Biochemist: The target is carbonyl reductase (NADPH) from Pancrustacea.

Target sequence: MVSKVAVVTGANKGIGFAIVRGLCKRYDGIVYLTSRDVERGKKAVADLEQEGLNPKYHQLDITNKESVEVFRDYIKSTYGGIDILVNNAAIAFRHKATEPASVQAEQTLFVNYFSLVSTCEILFPVLNNGARVINISSSYGQLSHIPSQDLRERLKDEKLTVPELSELMQQYVEAAKQGTHVPEWGDSSYVVSKVGVSALSIIQQRELNDRNIIVNAVHPGYVNTDLTSHKGPFTIDEGASAPLFLALDAPDTIKETGLEEPPRGGCVDRSKDMHSPHPDIQWQIL

Starting minibinder: QELDFTGLSPEGAAIADAFFDASPMDASEAMYALMREYESMGPDEQRALERLVVREIEEDPGLITDIGYELSDYLKFMGLDEAAAEAEARRRQ

Modelled complex:
């Protein structure tokens, strides 16, 4: 019997780390904590081992095609494929970063969008049938943050392809180089990159329907506003609950709740109700 | 241009400075740290932080985009309902 495999990118800290922790507690399979930085990744694994959990480690840099290909070949030869893929690796510039808007746009889109596309192109061929793909997006990844109505219409077009979406993302990067991007795209490269991730997820679902693979974007909602009670939004572990729901619970919960189909090809937003074991999950099409 | 930390302790100023410089990925943790510090402040320092937050919301339009969606909830927690309403209105623009 070949073990089932879950993989989380950028998992040495933050939400990615919390997702690995939740998978280790609940997933009947091998859980890979992956990161660009080997030492930080091994430290994160050691921290989880102190909790009695047993994640495995592999280096994975989504910005380096060779790194992704090495990981693909390792997973394929060792386990036969991937059953859960959580695409969490991303960057964001600090608010007062001094790099020009053109540099921020180029670097942010390269990591958050283009490297994600490339990683998926390499890893999707080794997804097992019935796999789940969870792309970590953001509340900033909603189309409403894009000022141009024409761009919003294009980005939600049901016939949009990955090459066409990538061309739109490159047009944003070029507009930022010219300093002409703000009227149509807004002033945040992070917003544009996460809109791209949300739109990409919908396209990927259409392309993977015949393999019984489900792809969703998710807004994890990671905030804790109360040190002594959970009166505000979510802690880091509670921010992992929507990704974990999509990875582990969605098929069973849908049957139990009477929903017609599991969530697919959409953007899932974690609600602010922190007292529910399944906080209000809002299903919406981009 | 520079943040006015008048009335804040060194610890309060450091947390506030980190909050106003947070990336979108770090915004929730930065907000959490600020709220924890706010709860530990005395009343005068709390008033100083509140004035700083209101002023930065008014003067730095990029702040709403980068600190994000949950800012109004945090402002309500701090008792700043008018600033929370302003943050929500600016986010919608």
């Amino acid at each position: 019997m070949v073990s089932k495999v879950a993989v989380v990118t950028g998992a040495n800290k933050g939400i990615g780390f919390a997702i690995v922790r939740g998978l280790c507690k609940r997933y009947d399979g091998i859980v890979y904590l992956t990161s660009r930085d080997v030492e930080r990744g091994k430290k994160a694994v050691a921290d989880l081992e102190q909790e009695g959990l047993n994640p495995k480690y592999h280096q994975l840099d989504i910005t380096n095609k060779e790194s992704v290909e090495v990981f693909r070949d390792y997973i394929k030869s060792t386990y036969g494929g991937i059953d859960i893929l959580v695409n969490n690796a991303a960057i964001a510039f600090r608010h007062k970063a001094t790099e020009p808007a053109s540099v921020q746009a180029e670097q942010t889109l390269f990591v958050n969008y283009f490297s994600l596309v490339s990683t998926c192109e390499i890893l999707f061929p080794v997804l097992n049938n019935g796999a789940r793909v969870i792309n970590i997006s953001s509340s900033y990844g909603q189309l409403s943050h894009i000022p141009s109505q024409d761009l919003r219409e294009r980005l939600k077009d049901e016939k949009l392809t990955v090459p066409e979406l990538s061309e739109l993302m490159q047009q944003y990067v070029e507009a930022a180089k010219q300093g002409t991007h703000v009227p149509e795209w807004g002033d945040s490269s992070y917003v544009v990159s996460k809109v791209g991730v949300s739109a990409l997820s919908i396209i990927q679902q259409r392309e993977l329907n015949d393999r019984n693979i489900i792809v969703n974007a998710v807004h994890p909602g990671y905030v804790n506003t109360d040190l002594t009670s959970h009166k505000g939004p979510f802690t880091i572990d509670e921010g992992a609950s929507a990704p974990l729901f999509l990875a582990l619970d969605a098929p069973d919960t849908i049957k139990e709740t009477g929903l017609e189909e599991p969530p697919r090809g959409g953007c899932v937003d974690r609600s602010k109700d922190m007292h529910s074991p399944h906080p209000d999950i809002q299903w919406q099409i981009l | 241009q520079e943040l006015d930390f008048t009335g804040l302790s060194p610890e309060g100023a450091a947390i506030a400075d980190a909050f106003f410089d947070a990336s979108p990925m770090d915004a929730s943790e930065a907000m959490y740290a600020l709220m924890r510090e706010y709860e530990s402040m005395g009343p005068d320092e709390q008033r100083a932080l509140e004035r700083l937050v209101v002023r930065e919301i008014e003067e730095d339009p990029g702040l709403i985009t980068d600190i994000g969606y949950e800012l109004s909830d945090y402002l309500k927690f701090m008792g700043l309902d008018e600033a929370a309403a302003e943050a929500e209105a600016r986010r919608r623009q």

Structural biologist: Every structure and binding effect we discuss is a computational prediction, not a measurement.

Biochemist: Do the binder edits S28→E and Y74→I together help or hurt?

Structural biologist: They help predicted binding greatly, and this candidate becomes the parent. Binder S28 hydrogen-bonds to the backbone of target Y222 and touches V223, whereas the longer glutamate lies against Y222. Isoleucine at 74 gives up the tyrosine's contact with target V223. Meanwhile, binder Y69 gains hydrogen bonds with target S139, Y140 and H145. That may explain the gain, but neither edit can take sole credit.

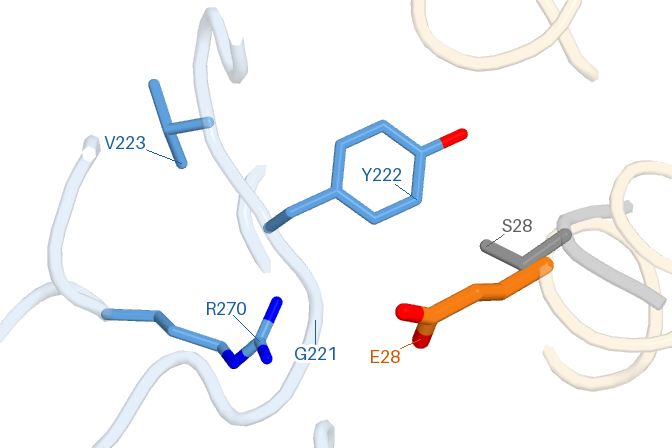
S28→E with target G221, Y222, V223 and R270, showing the old side chain in gray, the new in orange and target residues in blue. Here and below, any dashes link polar atoms that lie close in one sampled model; the text goes by what most predictions agree on, which may be fewer bonds.

Biochemist: True or false: L3→Y with Y69→M would cost the parent some binding.

Structural biologist: True, much predicted binding is lost, so the parent stays. Binder position 3 only grazes target K96 either way. Methionine at 69 rests on target Y222, abandoning the tyrosine's packing and hydrogen bonds with S139, Y140 and H145. Losing that ring and hydroxyl is the likelier cause.

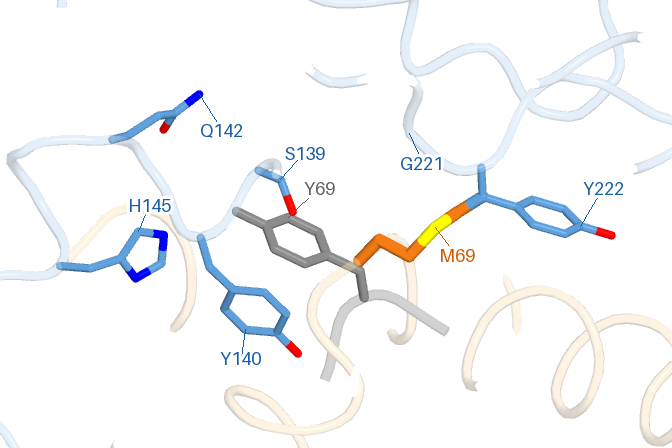
Y69→M with target S139, Y140, H145 and Y222.

Biochemist: Say we engineer E70→D into the parent. Gain, loss, or no real change?

Structural biologist: A large predicted loss. The glutamate hydrogen-bonds to target Y140, while aspartate finds no lasting partner, and binder Y69 loses contacts with target S139 and Y140. The charge is unchanged, so the shorter side chain probably cannot reach.

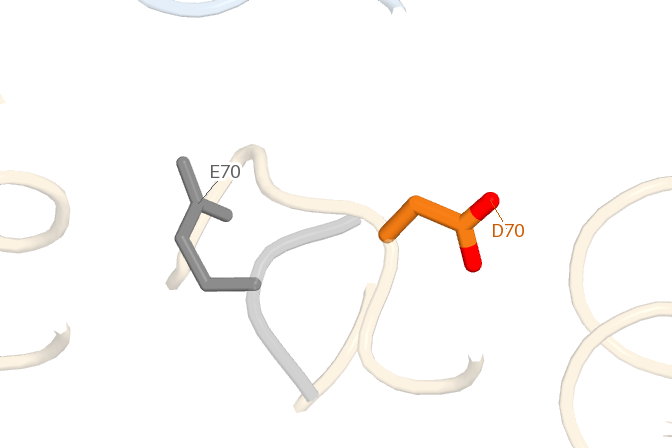
E70→D with the old binder laid onto the new pose and no target residue near enough to draw.

Biochemist: Does A22→L with R91→L help or hurt?

Structural biologist: It hurts predicted binding. Binder position 22 keeps its backbone hydrogen bond with target H95, and 91 still touches target H145. Binder E28 and D73 both lose contact with target Y222, but the edited positions offer no clear explanation.

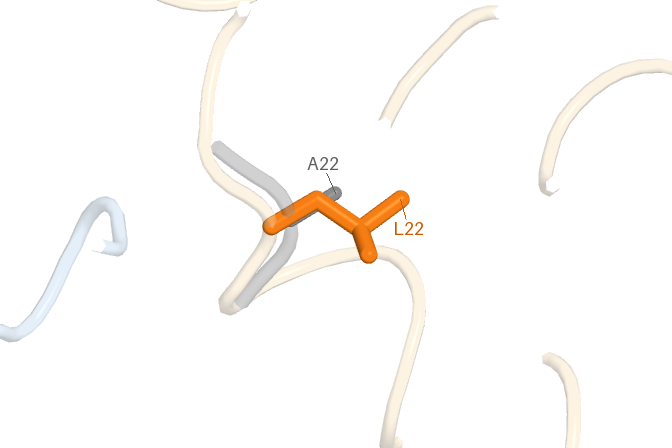
A22→L, with no target residue close enough to show.

Biochemist: True or false: D66→L would weaken binding.

Structural biologist: True, the prediction is weaker. Leucine still sits against target H95, and its backbone gains a hydrogen bond to target Y140, but its side chain cannot replace the aspartate's hydrogen bond to H95. Binder A22 also loses its backbone link to that histidine, which seems to prefer a polar partner.

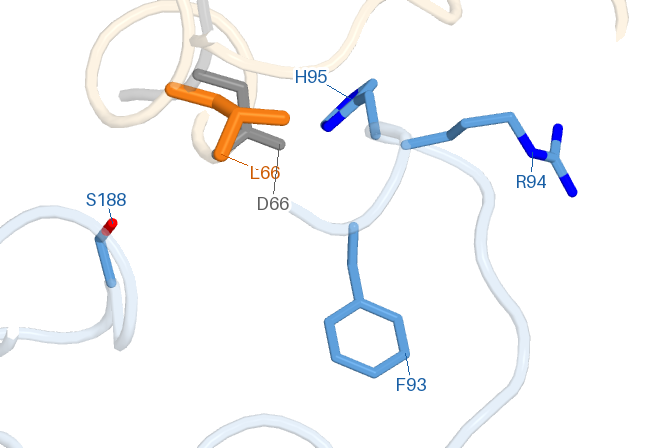
D66→L beside target F93, R94, H95 and S188.

Biochemist: Suppose we introduce S72→A. Gain, loss, or no real change?

Structural biologist: A predicted gain, making this candidate the new parent. Neither residue steadily touches the target. Elsewhere, the backbone of binder I67 gains a hydrogen bond to target Y140, while binder D73 loses its bond to target Y222. Alanine favors helices and may steady this one, though the contacts alone do not explain the gain.

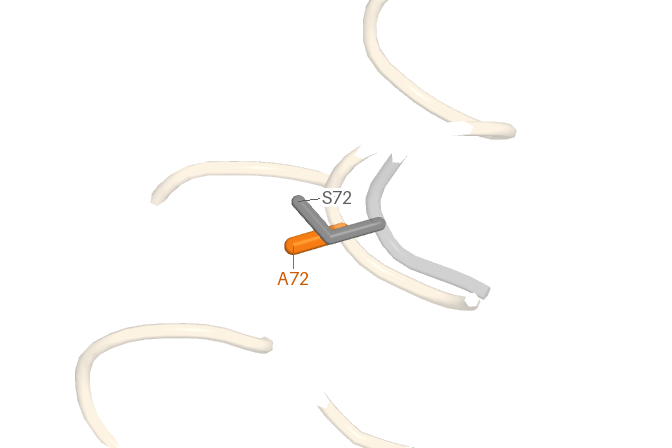
S72→A, with no target residue near enough to draw.

Biochemist: Do R36→L and D66→H help or hurt that parent?

Structural biologist: They hurt in the prediction. Binder R36 lies against target P233 and hydrogen-bonds to the F234 backbone, whereas leucine merely brushes target H230. Histidine at 66 stays against target H95 but loses the hydrogen bond to it. Either edit could be responsible.

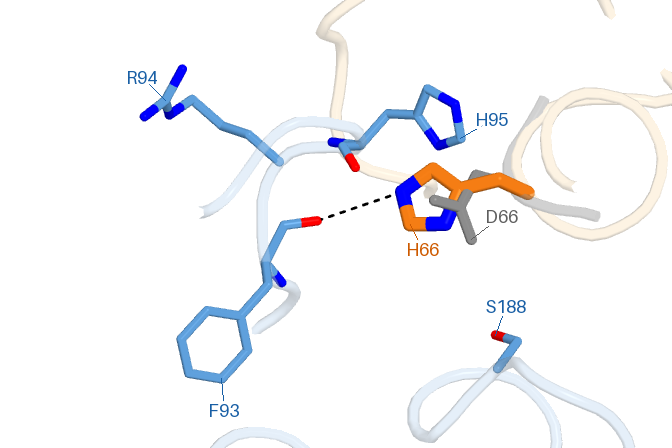
D66→H with target F93, R94, H95 and S188.

Biochemist: True or false: D21→R with D66→F would cost some binding.

Structural biologist: True, and the computed loss is large. Binder D21 forms a salt bridge with target R94 and hydrogen-bonds with the backbone of H95 and K96. Arginine makes only a backbone hydrogen bond to R94, and its positive charge probably suits this basic loop poorly. Phenylalanine at 66 touches target R94 and H95 but, like leucine and histidine, lacks the hydrogen bond to H95. Both edits may contribute.

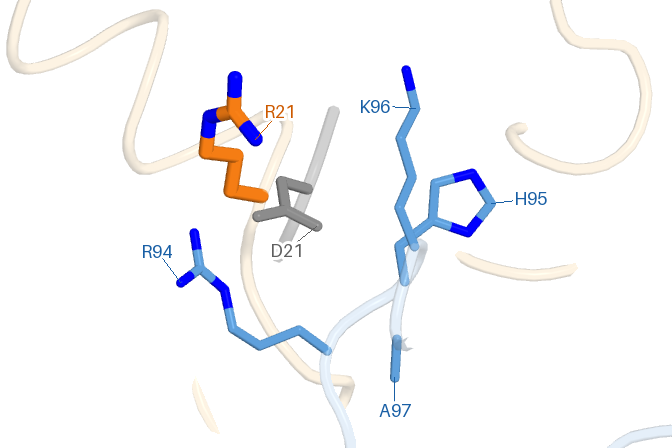
D21→R beside target R94, H95, K96 and A97.

Biochemist: Say we put in E29→K. Gain, loss, or no real change?

Structural biologist: A predicted loss. The glutamate only skims target I236, and lysine has no steady contact. Binder M35 also comes away from target F234. The charge reversal might shift this helix, but the local contacts say little.

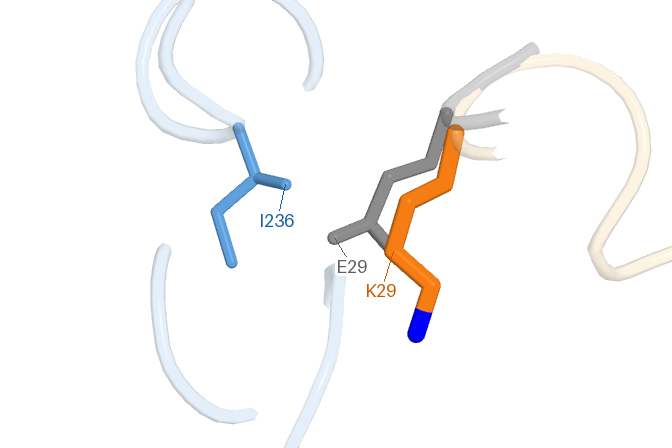
E29→K near target I236.

Biochemist: Does P24→V help or hurt?

Structural biologist: It hurts modelled binding badly. Both residues nestle against target Y140 and Y190, but with valine, binder E28 loses its contact with target G221 and its hydrogen bond to Y222, and binder Y32 leaves Y222. Proline's rigidity may shape the loop so that the following helix meets the target.

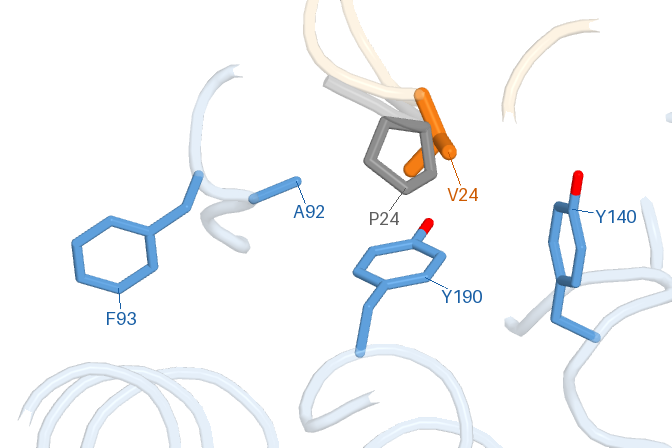
P24→V among target A92, F93, Y140 and Y190.

Biochemist: True or false: F77→R would cost the parent binding.

Structural biologist: True, predicted binding falls. Arginine keeps the phenylalanine's contact with target L227 and adds a hydrogen bond to the T225 backbone. However, binder Y32 and M35 lose their packing against target Y222 and F234, respectively. A nonpolar ring probably suits the target's leucine better than a flexible, charged chain.

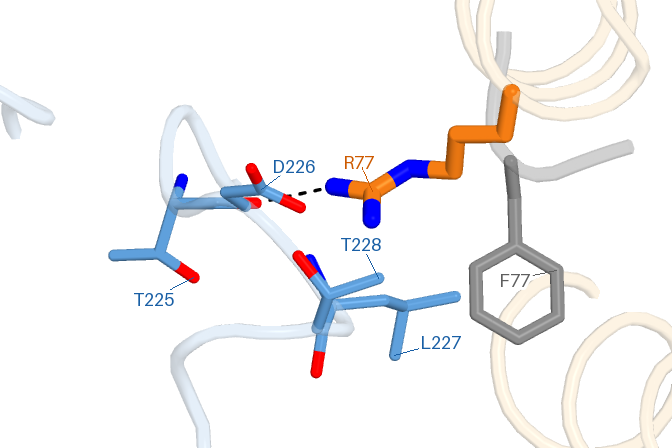
F77→R with target T225, D226, L227 and T228.

Biochemist: Suppose we combine D21→Y and R36→W. Gain, loss, or no real change?

Structural biologist: A large computed loss. Tyrosine at 21 stays against the target's R94–K96 loop but cannot form the salt bridge. Tryptophan at 36 loses the arginine's hold on target P233 and F234 and finds nothing in its place. Both charged residues look useful, though neither edit is isolated here.

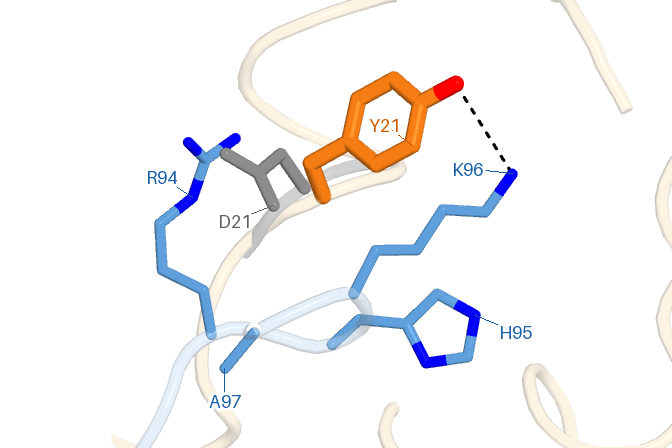
D21→Y with target R94, H95, K96 and A97.

Biochemist: Does A22→E help or hurt?

Structural biologist: It hurts predicted binding severely. The backbone hydrogen bond with target H95 survives, but binder I67 and Y69 lose hydrogen bonds to target Y140 and S139, respectively, and binder M35 leaves target F234. Together with the leucine candidate, this hints that a small side chain fits this loop best, although the direct contact does not show why.

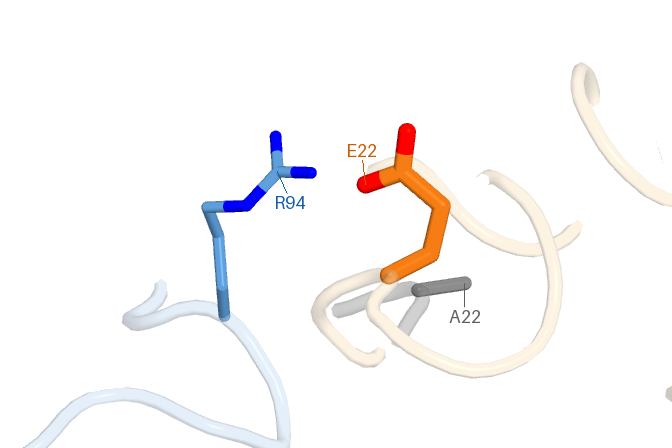
A22→E near target R94.

Biochemist: True or false: T65→D with Y69→W would weaken binding.

Structural biologist: True, the predicted drop is steep. Binder T65 hydrogen-bonds to target D187, while aspartate only grazes it and may be repelled. Tryptophan at 69 keeps contact with target S139 and Y140 but loses the tyrosine's hydrogen bonds to S139, Q142 and H145. An aromatic ring alone may be insufficient, though the edits' effects cannot be separated.

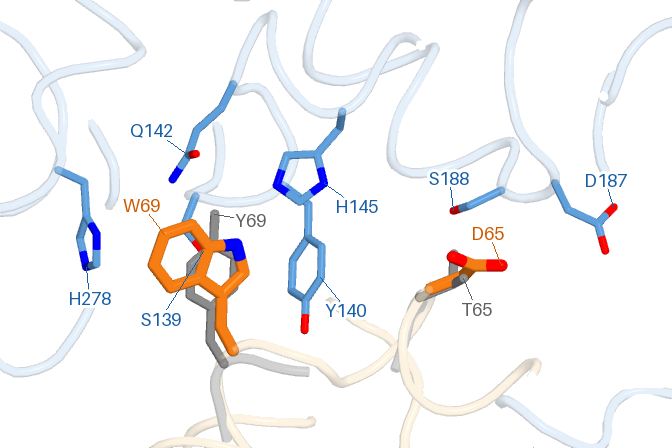
Y69→W and T65→D with target S139, Y140, Q142, H145 and D187.

Biochemist: Which candidate is best overall?

Structural biologist: The parent carrying S28→E, S72→A and Y74→I, which is predicted to bind far better than the starting design.

Its sequence: QELDFTGLSPEGAAIADAFFDASPMDAEEAMYALMREYESMGPDEQRALERLVVREIEEDPGLITDIGYELADILKFMGLDEAAAEAEARRRQ

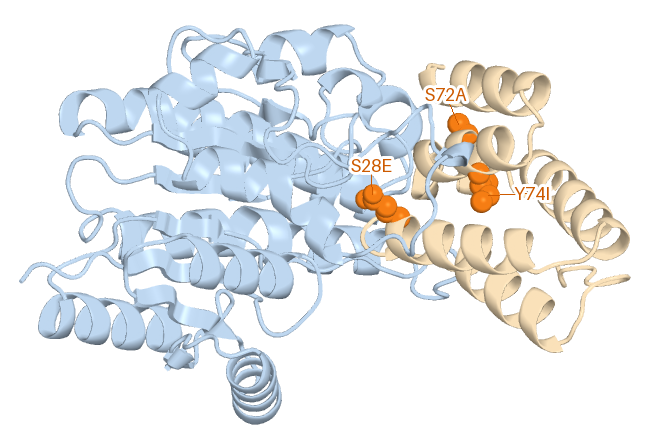
The final complex, with the target pale blue, the binder pale orange and the side chains from S28→E, S72→A and Y74→I as orange spheres.

Biochemist: What does this target want from a binder?

Structural biologist: The predictions favor acidic partners for the target's R94–K96 loop: binder D21 for the salt bridge to R94, and binder D60 and D66 for hydrogen bonds to H95. Nearby on the binder, they favor small A22 and rigid P24, the latter against target Y140 and Y190.

Around target S139, Y140, Q142 and H145, they favor the ring and hydroxyl of binder Y69 and the reach of E70. The same binder helix carries neutral, polar T65 facing target D187, helix-friendly A72, and nonpolar F77 against target L227. Binder E28 and Y32 cover target Y222, while nonpolar M35 and hydrogen-bonding R36 on the binder meet target F234.

On the binder, the predictions argue against shortening E70, replacing P24 with valine, putting glutamate at 22, or placing positive charge at 29 or 77. They also disfavor trading polar contacts for bulk at 66 and, on evidence from paired edits only, at 21, 36 and 69.